The surface this binder covers is mostly oily, with charge around its rim. Two helices of the target supply methionines, valines, leucines and tyrosines. Beside them run strand residues with aromatic rings and a loop rich in acidic side chains. The target is a Uma2 family endonuclease from Eubacteriales, a protein with the restriction endonuclease fold, and the binder is an 84-residue helical minibinder. Every pose and every binding outcome here is a computational estimate from predicted structures; nothing has been measured at the bench.

Target sequence: MTIEEMKKKKTEKGYTNEMLSKLSGVPLGTVQKIMSGETTAPRKLTIDALSKVLGDGLVDYTKVTYPESGMVSETAVAYSAEGGKKRYTIDDYYAIPDDRRVELIDGVIYDMGAPSLTHQRILGDLFVLFRECASKHNMPCEVYLSPCDVRLDKDNYTMVQPDLLVICGEYDENGIRYEGAPEMVVEILSPSSRSKDMVLKLYKYQNAGVKEYWIIDSKHRTVYVHEFMDEDYAPKQYDFDAEIPVGISGGKCSIDFSKVRA
Starting binder: GKERQIKILKGILEFIQKFVREEVGDEDVVEEFMEEVAEGEEDIEEILAYFDGLSEDSVILMTLYFIVHKRIVKLVQELKDELQ

Here is the predicted structure of the unmutated complex.
């Protein structure tokens, strides 16, 4: 939307500068300078905020414009007893360009950090070790790496991309995503999403029926293991020198984590 | 069954509680929050409104604590209803 179009729409809607400022979140002084012509090249963020209120901007759907300060309250709103509204859908997820990596969890978009070379090395070593486990013990399981879309809850509101997943059953090998809960998921923590990966995904994977969930914290050199099928479930924790049992193998194999070049 | 699910969720709740304490840091805030959740009278948004300056991670963790707690309470009640 151009500045002239904004002035026209503002007049049509009967908004004062003060009303437009309040509704858009743009400071009043900035709105005044734009409408007076004092500012002729406002920032794109300012144009987008005003265009949203005035209702006639070209919406660049490649930008998720969800409020930065409102992100925390959105999680609370998503699970509120009164409002439980899930803002974004899987259609919104697919509308985001591939150069922006995101996950959708219960209608909330979460940006994924770019994986470091260390993240990729750990992942590669784990892939080899899990493939060797499955092969050696003739497990009917396949091991996949991110990027791989998982429609975890089989609904319109959750699409995750686990770092590593193990699937032991029938699925559409020609499909572009996995439907439902993998038997096992492994996540390698990044600095920007630690608490969400440790706790939000723990809840989501358990609720969806994932049988085993590993969280790898390379910073603290700790592996957290959640065996949801264990009769005496409790979170387990290992250091990077441990040989860690693979619970979904029925005790047949272990991952020697000292072989993982963290 | 429901008894097993309650066991798992209680374990998960204890795990979440550990991270709430670490992220929030202020034990008085954590204790007040846990007390509000246990009373069961308010929505998570109303509970969170009592606390200023919560980090994004604190809000996520506290919200998850509330959700898991409420689910445990619901399952316990359903199990009681089945025994009547």
């Amino acid at each position: 939307m151009t500045i002239e179009e904004m002035k026209k729409k503002k007049t049509e809607k009967g908004y004062t500068n003060e009303m437009l400022s309040k509704l858009s979140g743009v400071p009043l002084g900035t709105v005044q300078k734009i409408m007076s012509g004092e500012t002729t090249a406002p920032r794109k963020l300012t144009i987008d905020a005003l265009s949203k209120v005035l209702g006639d901007g070209l919406v660049d759907y490649t930008k998720v414009t969800y409020p930065e300060s409102g992100m925390v309250s959105e999680t609370a709103v998503a699970y509120s007893a009164e409002g439980g509204k899930k803002r974004y859908t899987i259609d919104d997820y697919y509308a985001i360009p591939d150069d922006r990596r995101v996950e959708l969890i219960d209608g909330v978009i979460y940006d994924m950090g770019a994986p470091s070379l260390t993240h990729q090395r750990i992942l590669g070593d784990l892939f080899v070790l899990f493939r060797e486990c499955a092969s050696k013990h003739n497990m009917p399981c396949e091991v996949y790496l991110s990027p791989c879309d998982v429609r975890l809850d089989k609904d319109n509101y959750t699409m995750v991309q686990p770092d590593l997943l193990v699937i032991c059953g029938e699925y559409d090998e020609n499909g572009i995503r996995y439907e439902g809960a993998p038997e096992m998921v492994v996540e390698i923590l990044s600095p920007s999403s630690r608490s969400k990966d440790m706790v939000l995904k723990l809840y989501k994977y358990q609720n969806a029926g994932v049988k085993e969930y590993w969280i790898i914290d390379s910073k603290h050199r700790t592996v957290y293991v959640h065996e949801f099928m264990d009769e005496d479930y409790a979170p387990k924790q290992y250091d990077f020198d441990a040989e860690i049992p693979v619970g979904i193998s029925g005790g047949k194999c272990s991952i020697d984590f000292s072989k993982v070049r963290a | 069954g429901k008894e097993r699910q309650i066991k798992i969720l209680k374990g998960i709740l204890e795990f979440i509680q550990k991270f709430v304490r670490e992220e929030v840091g202020d034990e008085d805030v954590v204790e007040e929050f846990m007390e509000e959740v246990a009373e069961g009278e308010e929505d998570i948004e109303e509970i969170l409104a009592y606390f200023d300056g919560l980090s994004e991670d604190s809000v996520i963790l506290m919200t998850l604590y509330f959700i898991v707690h409420k689910r445990i309470v619901k399952l316990v009640q359903e199990l009681k209803d089945e025994l009547q």

In the starting model, the binder's helix 1 runs along the target helix holding M198, V199, L202 and Q206, and reaches the loop from F228 to P235. Its helix 4 lies over V199, L200 and Y203, and also meets Y79 on the other target helix. Each variant below changes one or two binder residues in the best design so far, the parent.

Problem: I16 sits mid-helix 1 of the binder and packs against the target's V199. D43, in a loop, touches S80 and A81 and hydrogen-bonds to the backbone of A81. Would I16D plus D43K be considered a change predicted to mature affinity?

Solution: No, it is predicted to erode affinity, and severely. The parent stays. The model no longer settles on a trustworthy pose, so there are no new contacts to read. A charged aspartate facing oily V199 is a likely culprit, but the edits came as a pair and the blame can't be divided.

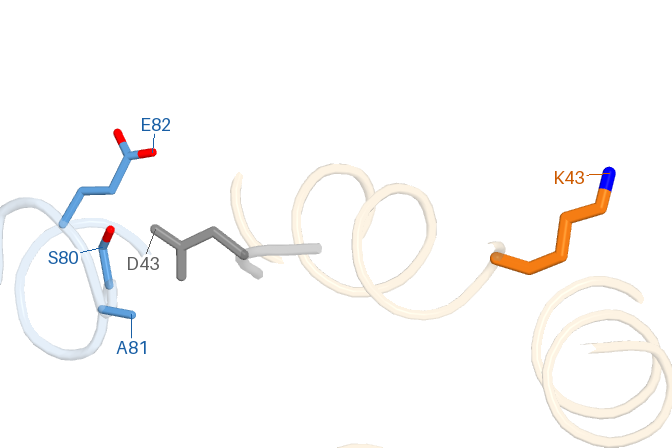
D43K beside target residues S80, A81 and E82, with the old side chain in gray, the new one in orange and the target in blue. Dashes in these pictures mark polar contacts in a single prediction; some don't hold up in repeat predictions, and the text doesn't count them.

Problem: I8, near the start of helix 1, packs on Q206 and Y233 of the target. Rate I8L as positive, negative or null for predicted affinity.

Solution: Null, most likely, so the parent is unchanged. L8 packs on the same two residues, although the pose shifts. Leucine and isoleucine are equally oily and equal in size, which probably explains why so little changes.

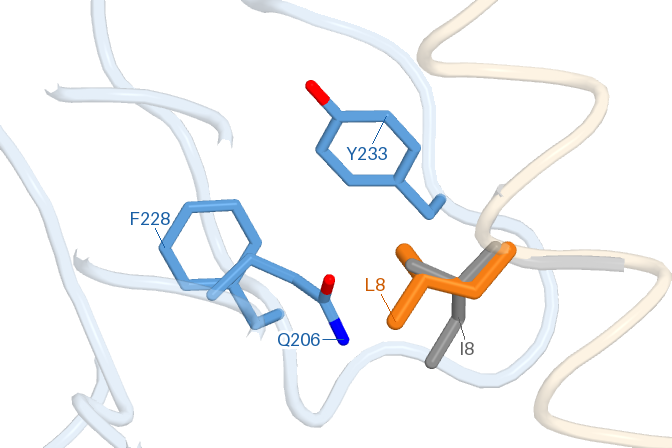
I8L at target residues Q206, F228 and Y233.

Problem: D43 is back, with its A81 hydrogen bond and its contacts to S80 and A81. Nearby on helix 3, I44 only grazes A76, Y79 and S80. Is D43N with I44Y predicted to be harmful or helpful to the complex with the target?

Solution: Neither; the prediction is roughly neutral, and the parent stays. N43 has no steady contact with the target, while Y44 packs on T75. Elsewhere, binder K7 reaches D232, V59 meets Y79, and I67 trades Y79 and Y203 for M71. These gains and losses may simply offset each other.

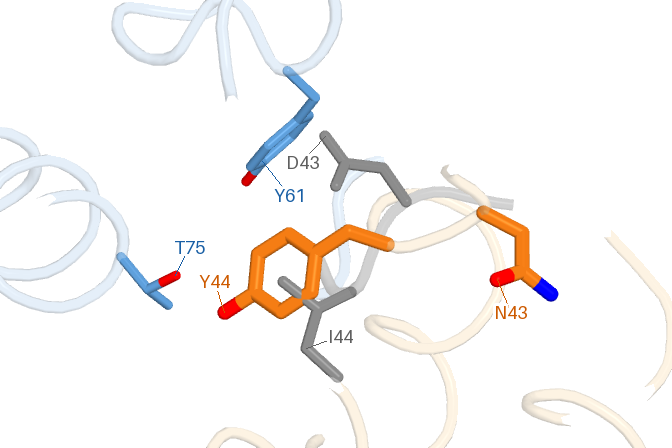
I44Y and D43N near target residues Y61 and T75.

Problem: I8 still packs on Q206 and Y233, and this variant trims it slightly. Briefly: I8V and predicted binding?

Solution: No effect expected; the parent carries on as it was. V8 keeps both contacts. Further away, binder Y50 picks up R43 of the target and I60 lets go of T75. Valine is a little smaller but just as oily, which is apparently enough here.

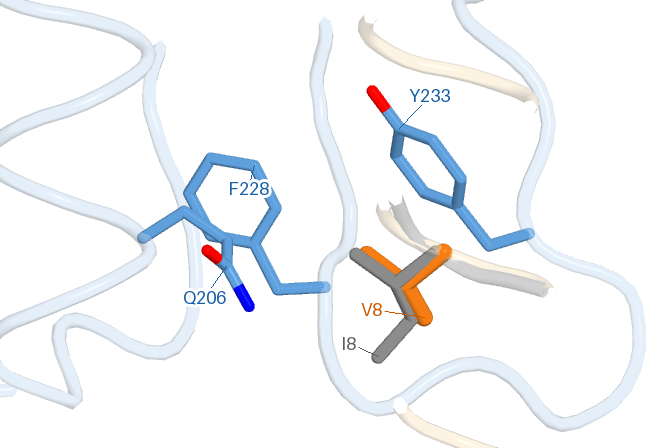
I8V at target residues Q206, F228 and Y233.

Problem: I12 and F15 are near neighbours on helix 1. I12 packs on L202, Q206 and Y233; F15 packs on M198, L202, Y224, H226 and P235. Label the I12W plus F15M variant as gain, loss or neutral with respect to predicted binding.

Solution: Loss, and a large one by prediction. The parent stays. No reliable pose survives, so the new side chains' contacts can't be described. Tryptophan is much bulkier than isoleucine and may not fit, but F15M changed at the same time, and this variant can't separate the two.

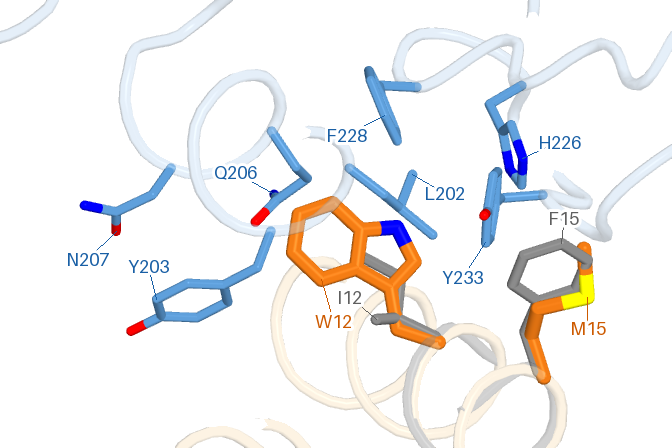
F15M and I12W among target residues L202, Y203, Q206, N207, H226, F228 and Y233.

Problem: I44, on helix 3, makes only glancing contact with A76, Y79 and S80. Would I44T be considered a change predicted to mature affinity?

Solution: No, predicted affinity stays flat, and the parent is kept. T44 has no steady contact with the target, and the pose shifts. The old side chain contributed little contact, so swapping it for a smaller, more polar one plausibly costs little.

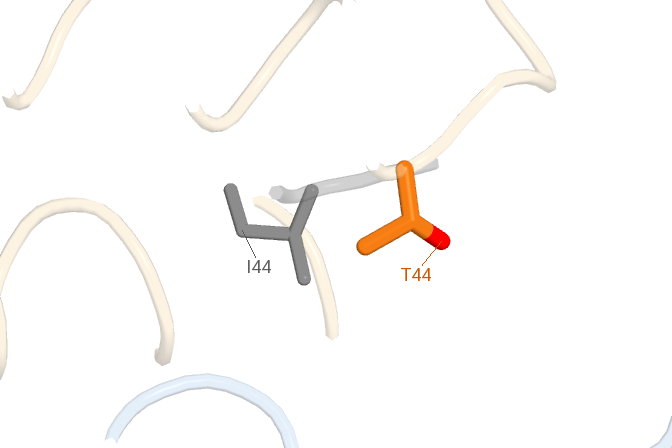
I44T, with no target residue close enough to be drawn.

Problem: F19 lies further along helix 1, where it packs on M198 and V199. Rate F19V as positive, negative or null for predicted affinity.

Solution: Positive, most likely: the variant is predicted to bind better and becomes the new parent. V19 packs on the same two residues in a shifted pose. The contact list doesn't explain the gain; perhaps the smaller side chain simply fits better against this oily pair.

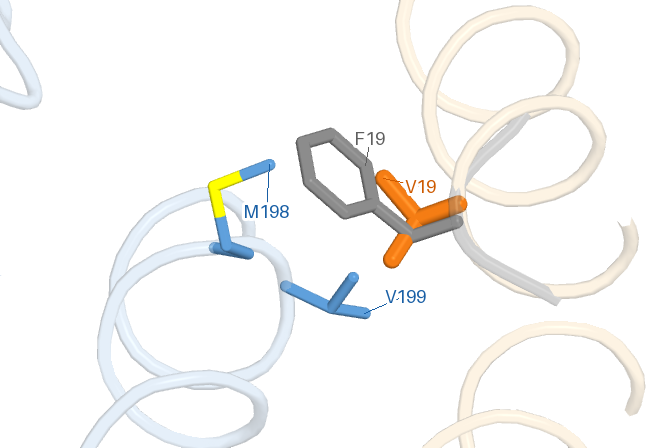
F19V against target residues M198 and V199.

Problem: The parent now carries V19. On helix 4, L64 packs on V199 and L200. Is L64M predicted to be harmful or helpful to the complex with the target?

Solution: Helpful, by prediction, and M64 joins the parent. It keeps V199 and L200 and adds Y203. The pose shifts too, bringing binder R4 against E231 and E23 against R194. Methionine's long, flexible, oily side chain probably suits this greasy patch.

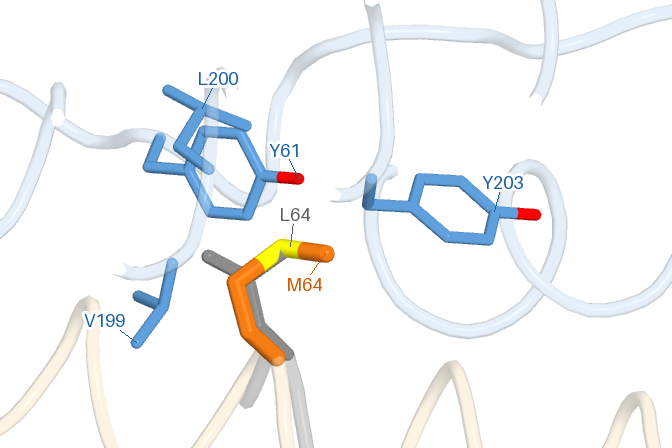
L64M near target residues Y61, V199, L200 and Y203.

Problem: I12 packs on L202, Q206 and Y233, and here it is cut back to a single methyl group. Briefly: I12A and predicted binding?

Solution: Impairs it badly, the model suggests; the parent stays. A12 merely brushes L202 and Y233, and the hydrogen bond between binder Q5 and Q206 disappears as the pose shifts. Alanine is probably too small to fill the space that isoleucine occupied. This edit came alone, so the loss traces to position 12.

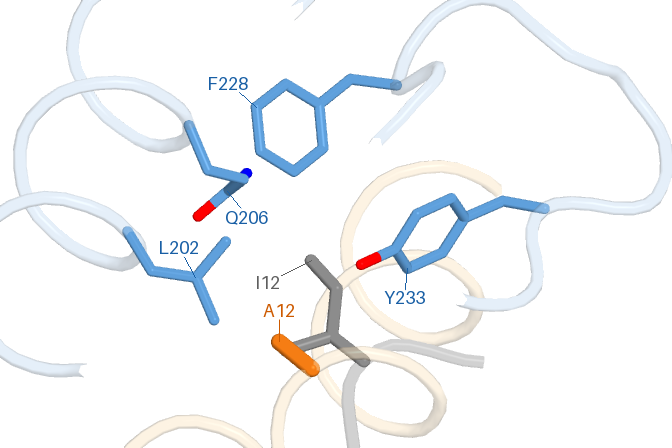
I12A at target residues L202, Q206, F228 and Y233.

Problem: K70, on helix 4, does little more than skim M71. Label the K70L variant as gain, loss or neutral with respect to predicted binding.

Solution: Neutral, as far as the prediction can tell, so the parent is unchanged. L70 does find new company, packing on Y66 and V72. Binder E3 also forms a salt bridge with K22 of the target, and binder K10 meets Y61, but R4 loses E231. The added contacts don't translate into a better prediction, and the contact list doesn't say why.

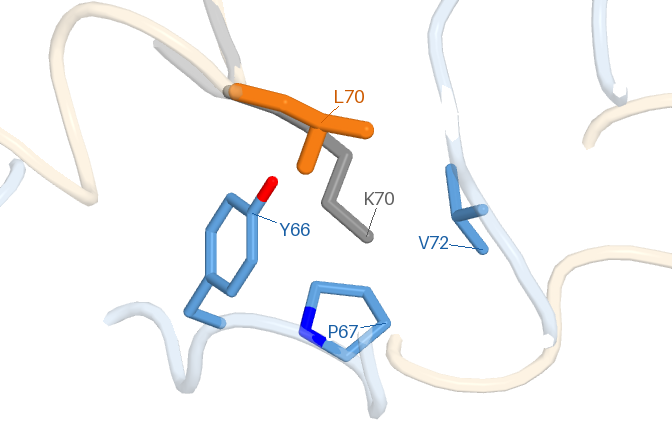
K70L near target residues Y66, P67 and V72.

Problem: R4, near the start of helix 1, hydrogen-bonds to the backbone of F228, D230 and E231 and packs on E231. L61, on helix 4, packs on S195 and V199. Would R4H plus L61T be considered a change predicted to mature affinity?

Solution: Yes, it is predicted to mature affinity, and the pair becomes part of the new parent. H4 keeps only its packing on E231, while T61 hydrogen-bonds to S195. Binder K7 gains D232, I8 gains F228 and V19 packs on M198; I12 loses Y233, and E23 loses its salt bridge with R194. A polar threonine plausibly suits a serine neighbour, but the two edits can't be credited separately.

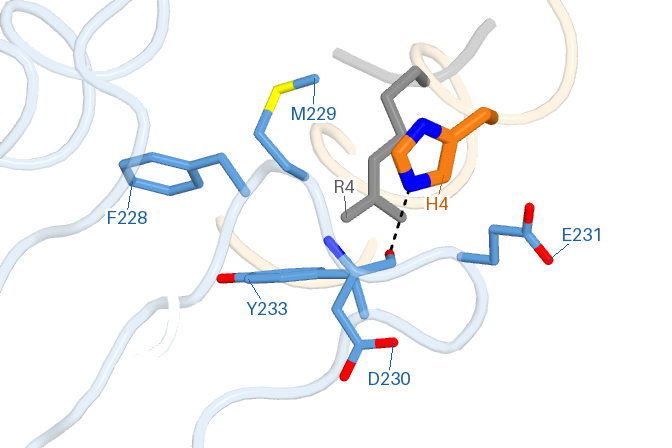
R4H by target residues F228, M229, D230, E231 and Y233.

Problem: F15 packs on M198, L202, Y224, H226 and P235. This variant gives it an oily but ringless replacement. Rate F15I as positive, negative or null for predicted affinity.

Solution: Negative, most likely: the variant is predicted to be worse, and the parent stays. I15 holds L202 and P235 and meets Y233, but drops M198, Y224 and H226. Binder R71 gains D106, while Q5 loses its hydrogen bond to Q206 and K7 its salt bridge with D232. Isoleucine is smaller and probably can't replace the reach of an aromatic ring here.

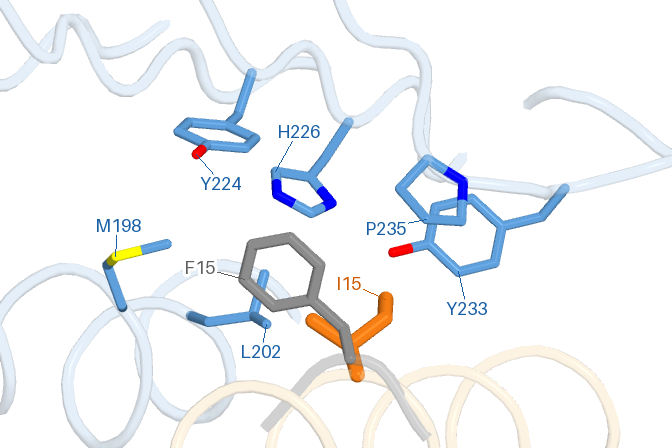
F15I among target residues M198, L202, Y224, H226, Y233 and P235.

Problem: L54 sits in a binder loop with no steady target contact. I72, towards the end of helix 4, packs on Y203. Is L54V with I72L predicted to be harmful or helpful to the complex with the target?

Solution: Neither; roughly neutral in the model, and the parent is retained. V54 still touches nothing steadily, and L72 still packs on Y203. The pose shifts and binder I44 now packs on A76. Both edits exchange one oily side chain for another, which fits the flat result.

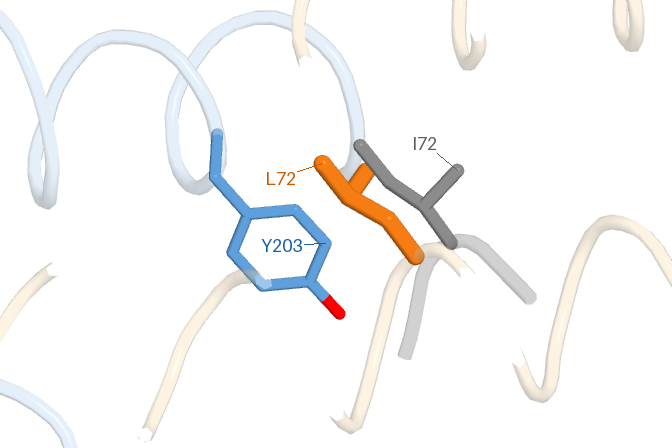
I72L against target residue Y203.

Problem: Q5, on helix 1, hydrogen-bonds to Q206. L75, near the end of helix 4, packs on Y203. Briefly: Q5I plus L75F and predicted binding?

Solution: Impairs it, with a large predicted loss, so the parent stays. The model gives no dependable pose and no contacts worth reading. Isoleucine's side chain can't hydrogen-bond to Q206 as glutamine's did, which may hurt, but the bulkier F75 arrived with it and could be equally responsible.

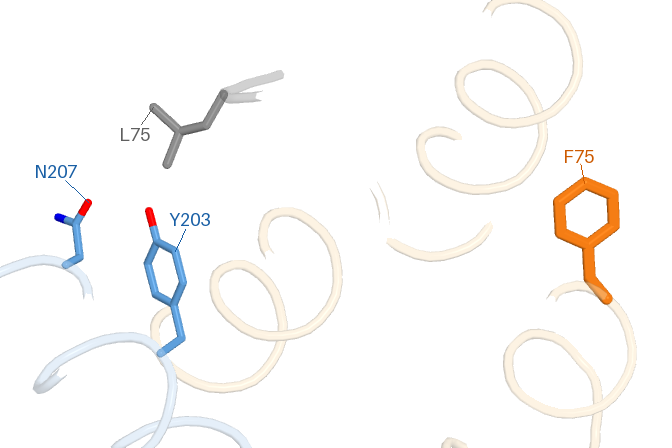
L75F near target residues Y203 and N207.

Problem: H4 packs on E231. On helix 4, R71 forms a salt bridge with D106 and packs on Y203, though it also sits near the like-charged K204. Label the H4R plus R71L variant as gain, loss or neutral with respect to predicted binding.

Solution: Neutral, by prediction, and the parent keeps H4 and R71. R4 hydrogen-bonds to the backbone of F228, and L71 still packs on Y203 without the salt bridge. Binder I12 gains Y233, I44 gains A76 and T63 gains V72, while K7 loses D232. Removing R71's charge gives up the attraction to D106 but also the repulsion from K204, which may roughly balance out.

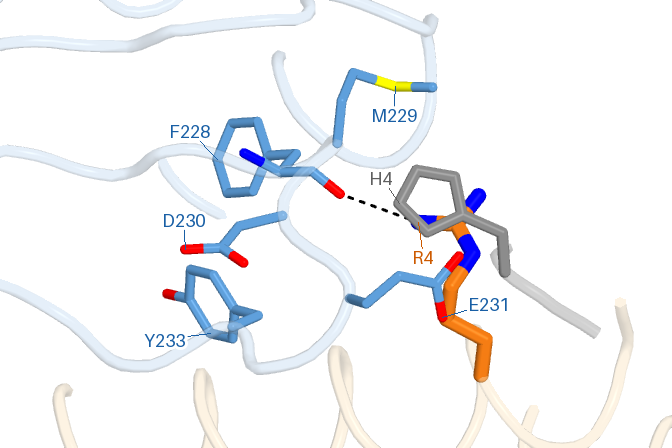
H4R by target residues F228, M229, D230, E231 and Y233.

Problem: E36, on helix 2, has no steady contact with the target. I60, on helix 4, just skims S69 and S195. Would E36D plus I60H be considered a change predicted to mature affinity?

Solution: No, predicted affinity stays flat, and the parent stands. D36 remains without steady contact. H60 packs on M71 and hydrogen-bonds to its backbone, and T63 gains V72. The new contacts look favourable on paper, and nothing in them explains why they bring no predicted gain.

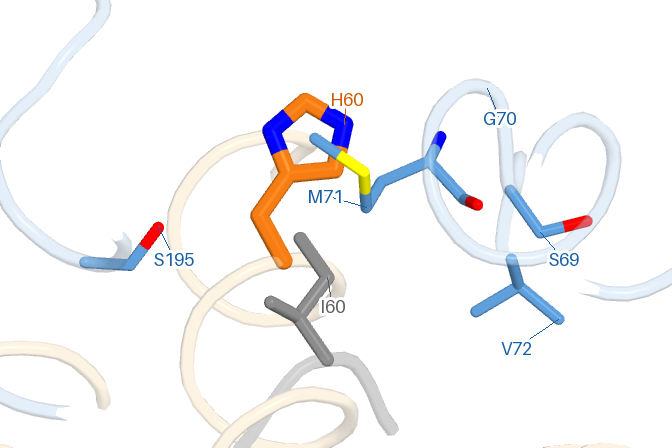
I60H near target residues S69, G70, M71, V72 and S195.

The best design therefore carries F19V, L64M, R4H and L61T, and is predicted to bind far better than the starting binder.

Final binder: GKEHQIKILKGILEFIQKVVREEVGDEDVVEEFMEEVAEGEEDIEEILAYFDGLSEDSVITMTMYFIVHKRIVKLVQELKDELQ

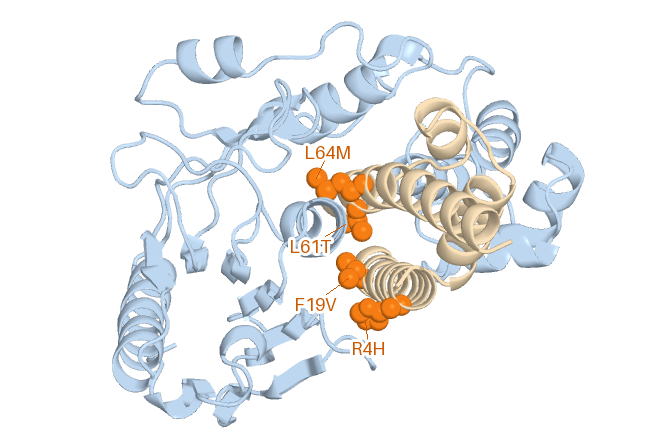
The whole final complex, with the target in pale blue, the binder in pale orange and the changed side chains as orange spheres.

What does this target want from a binder? The predictions favor an oily stripe along helix 1. Position 12 needs a side chain of real size: isoleucine serves, and alanine fails badly. Position 15 favors phenylalanine among the aromatic and oily residues around it, since isoleucine alone is worse. Position 8 is more forgiving, with isoleucine, leucine and valine about equal. At position 19, facing M198 and V199, valine beats phenylalanine.

On helix 4, methionine is preferred over leucine at position 64, against V199, L200 and Y203. Threonine at 61 and histidine at 4 arrived together in an improved design, so their separate worth is unknown; returning arginine to 4 alongside R71L made no clear difference. Binder K7 and E22 pair with D232 and R194 in the final model, suggesting that opposite charges suit the rim, though neither residue was tested.

What should be avoided? Chiefly, shrinking position 12 or taking the ring away from 15. Be wary, too, of a charge at 16, tryptophan at 12, and losing glutamine at 5, though each was tried only alongside another edit. Finally, extra contacts at the edges, as at 44, 60 and 70, brought no clear predicted gain.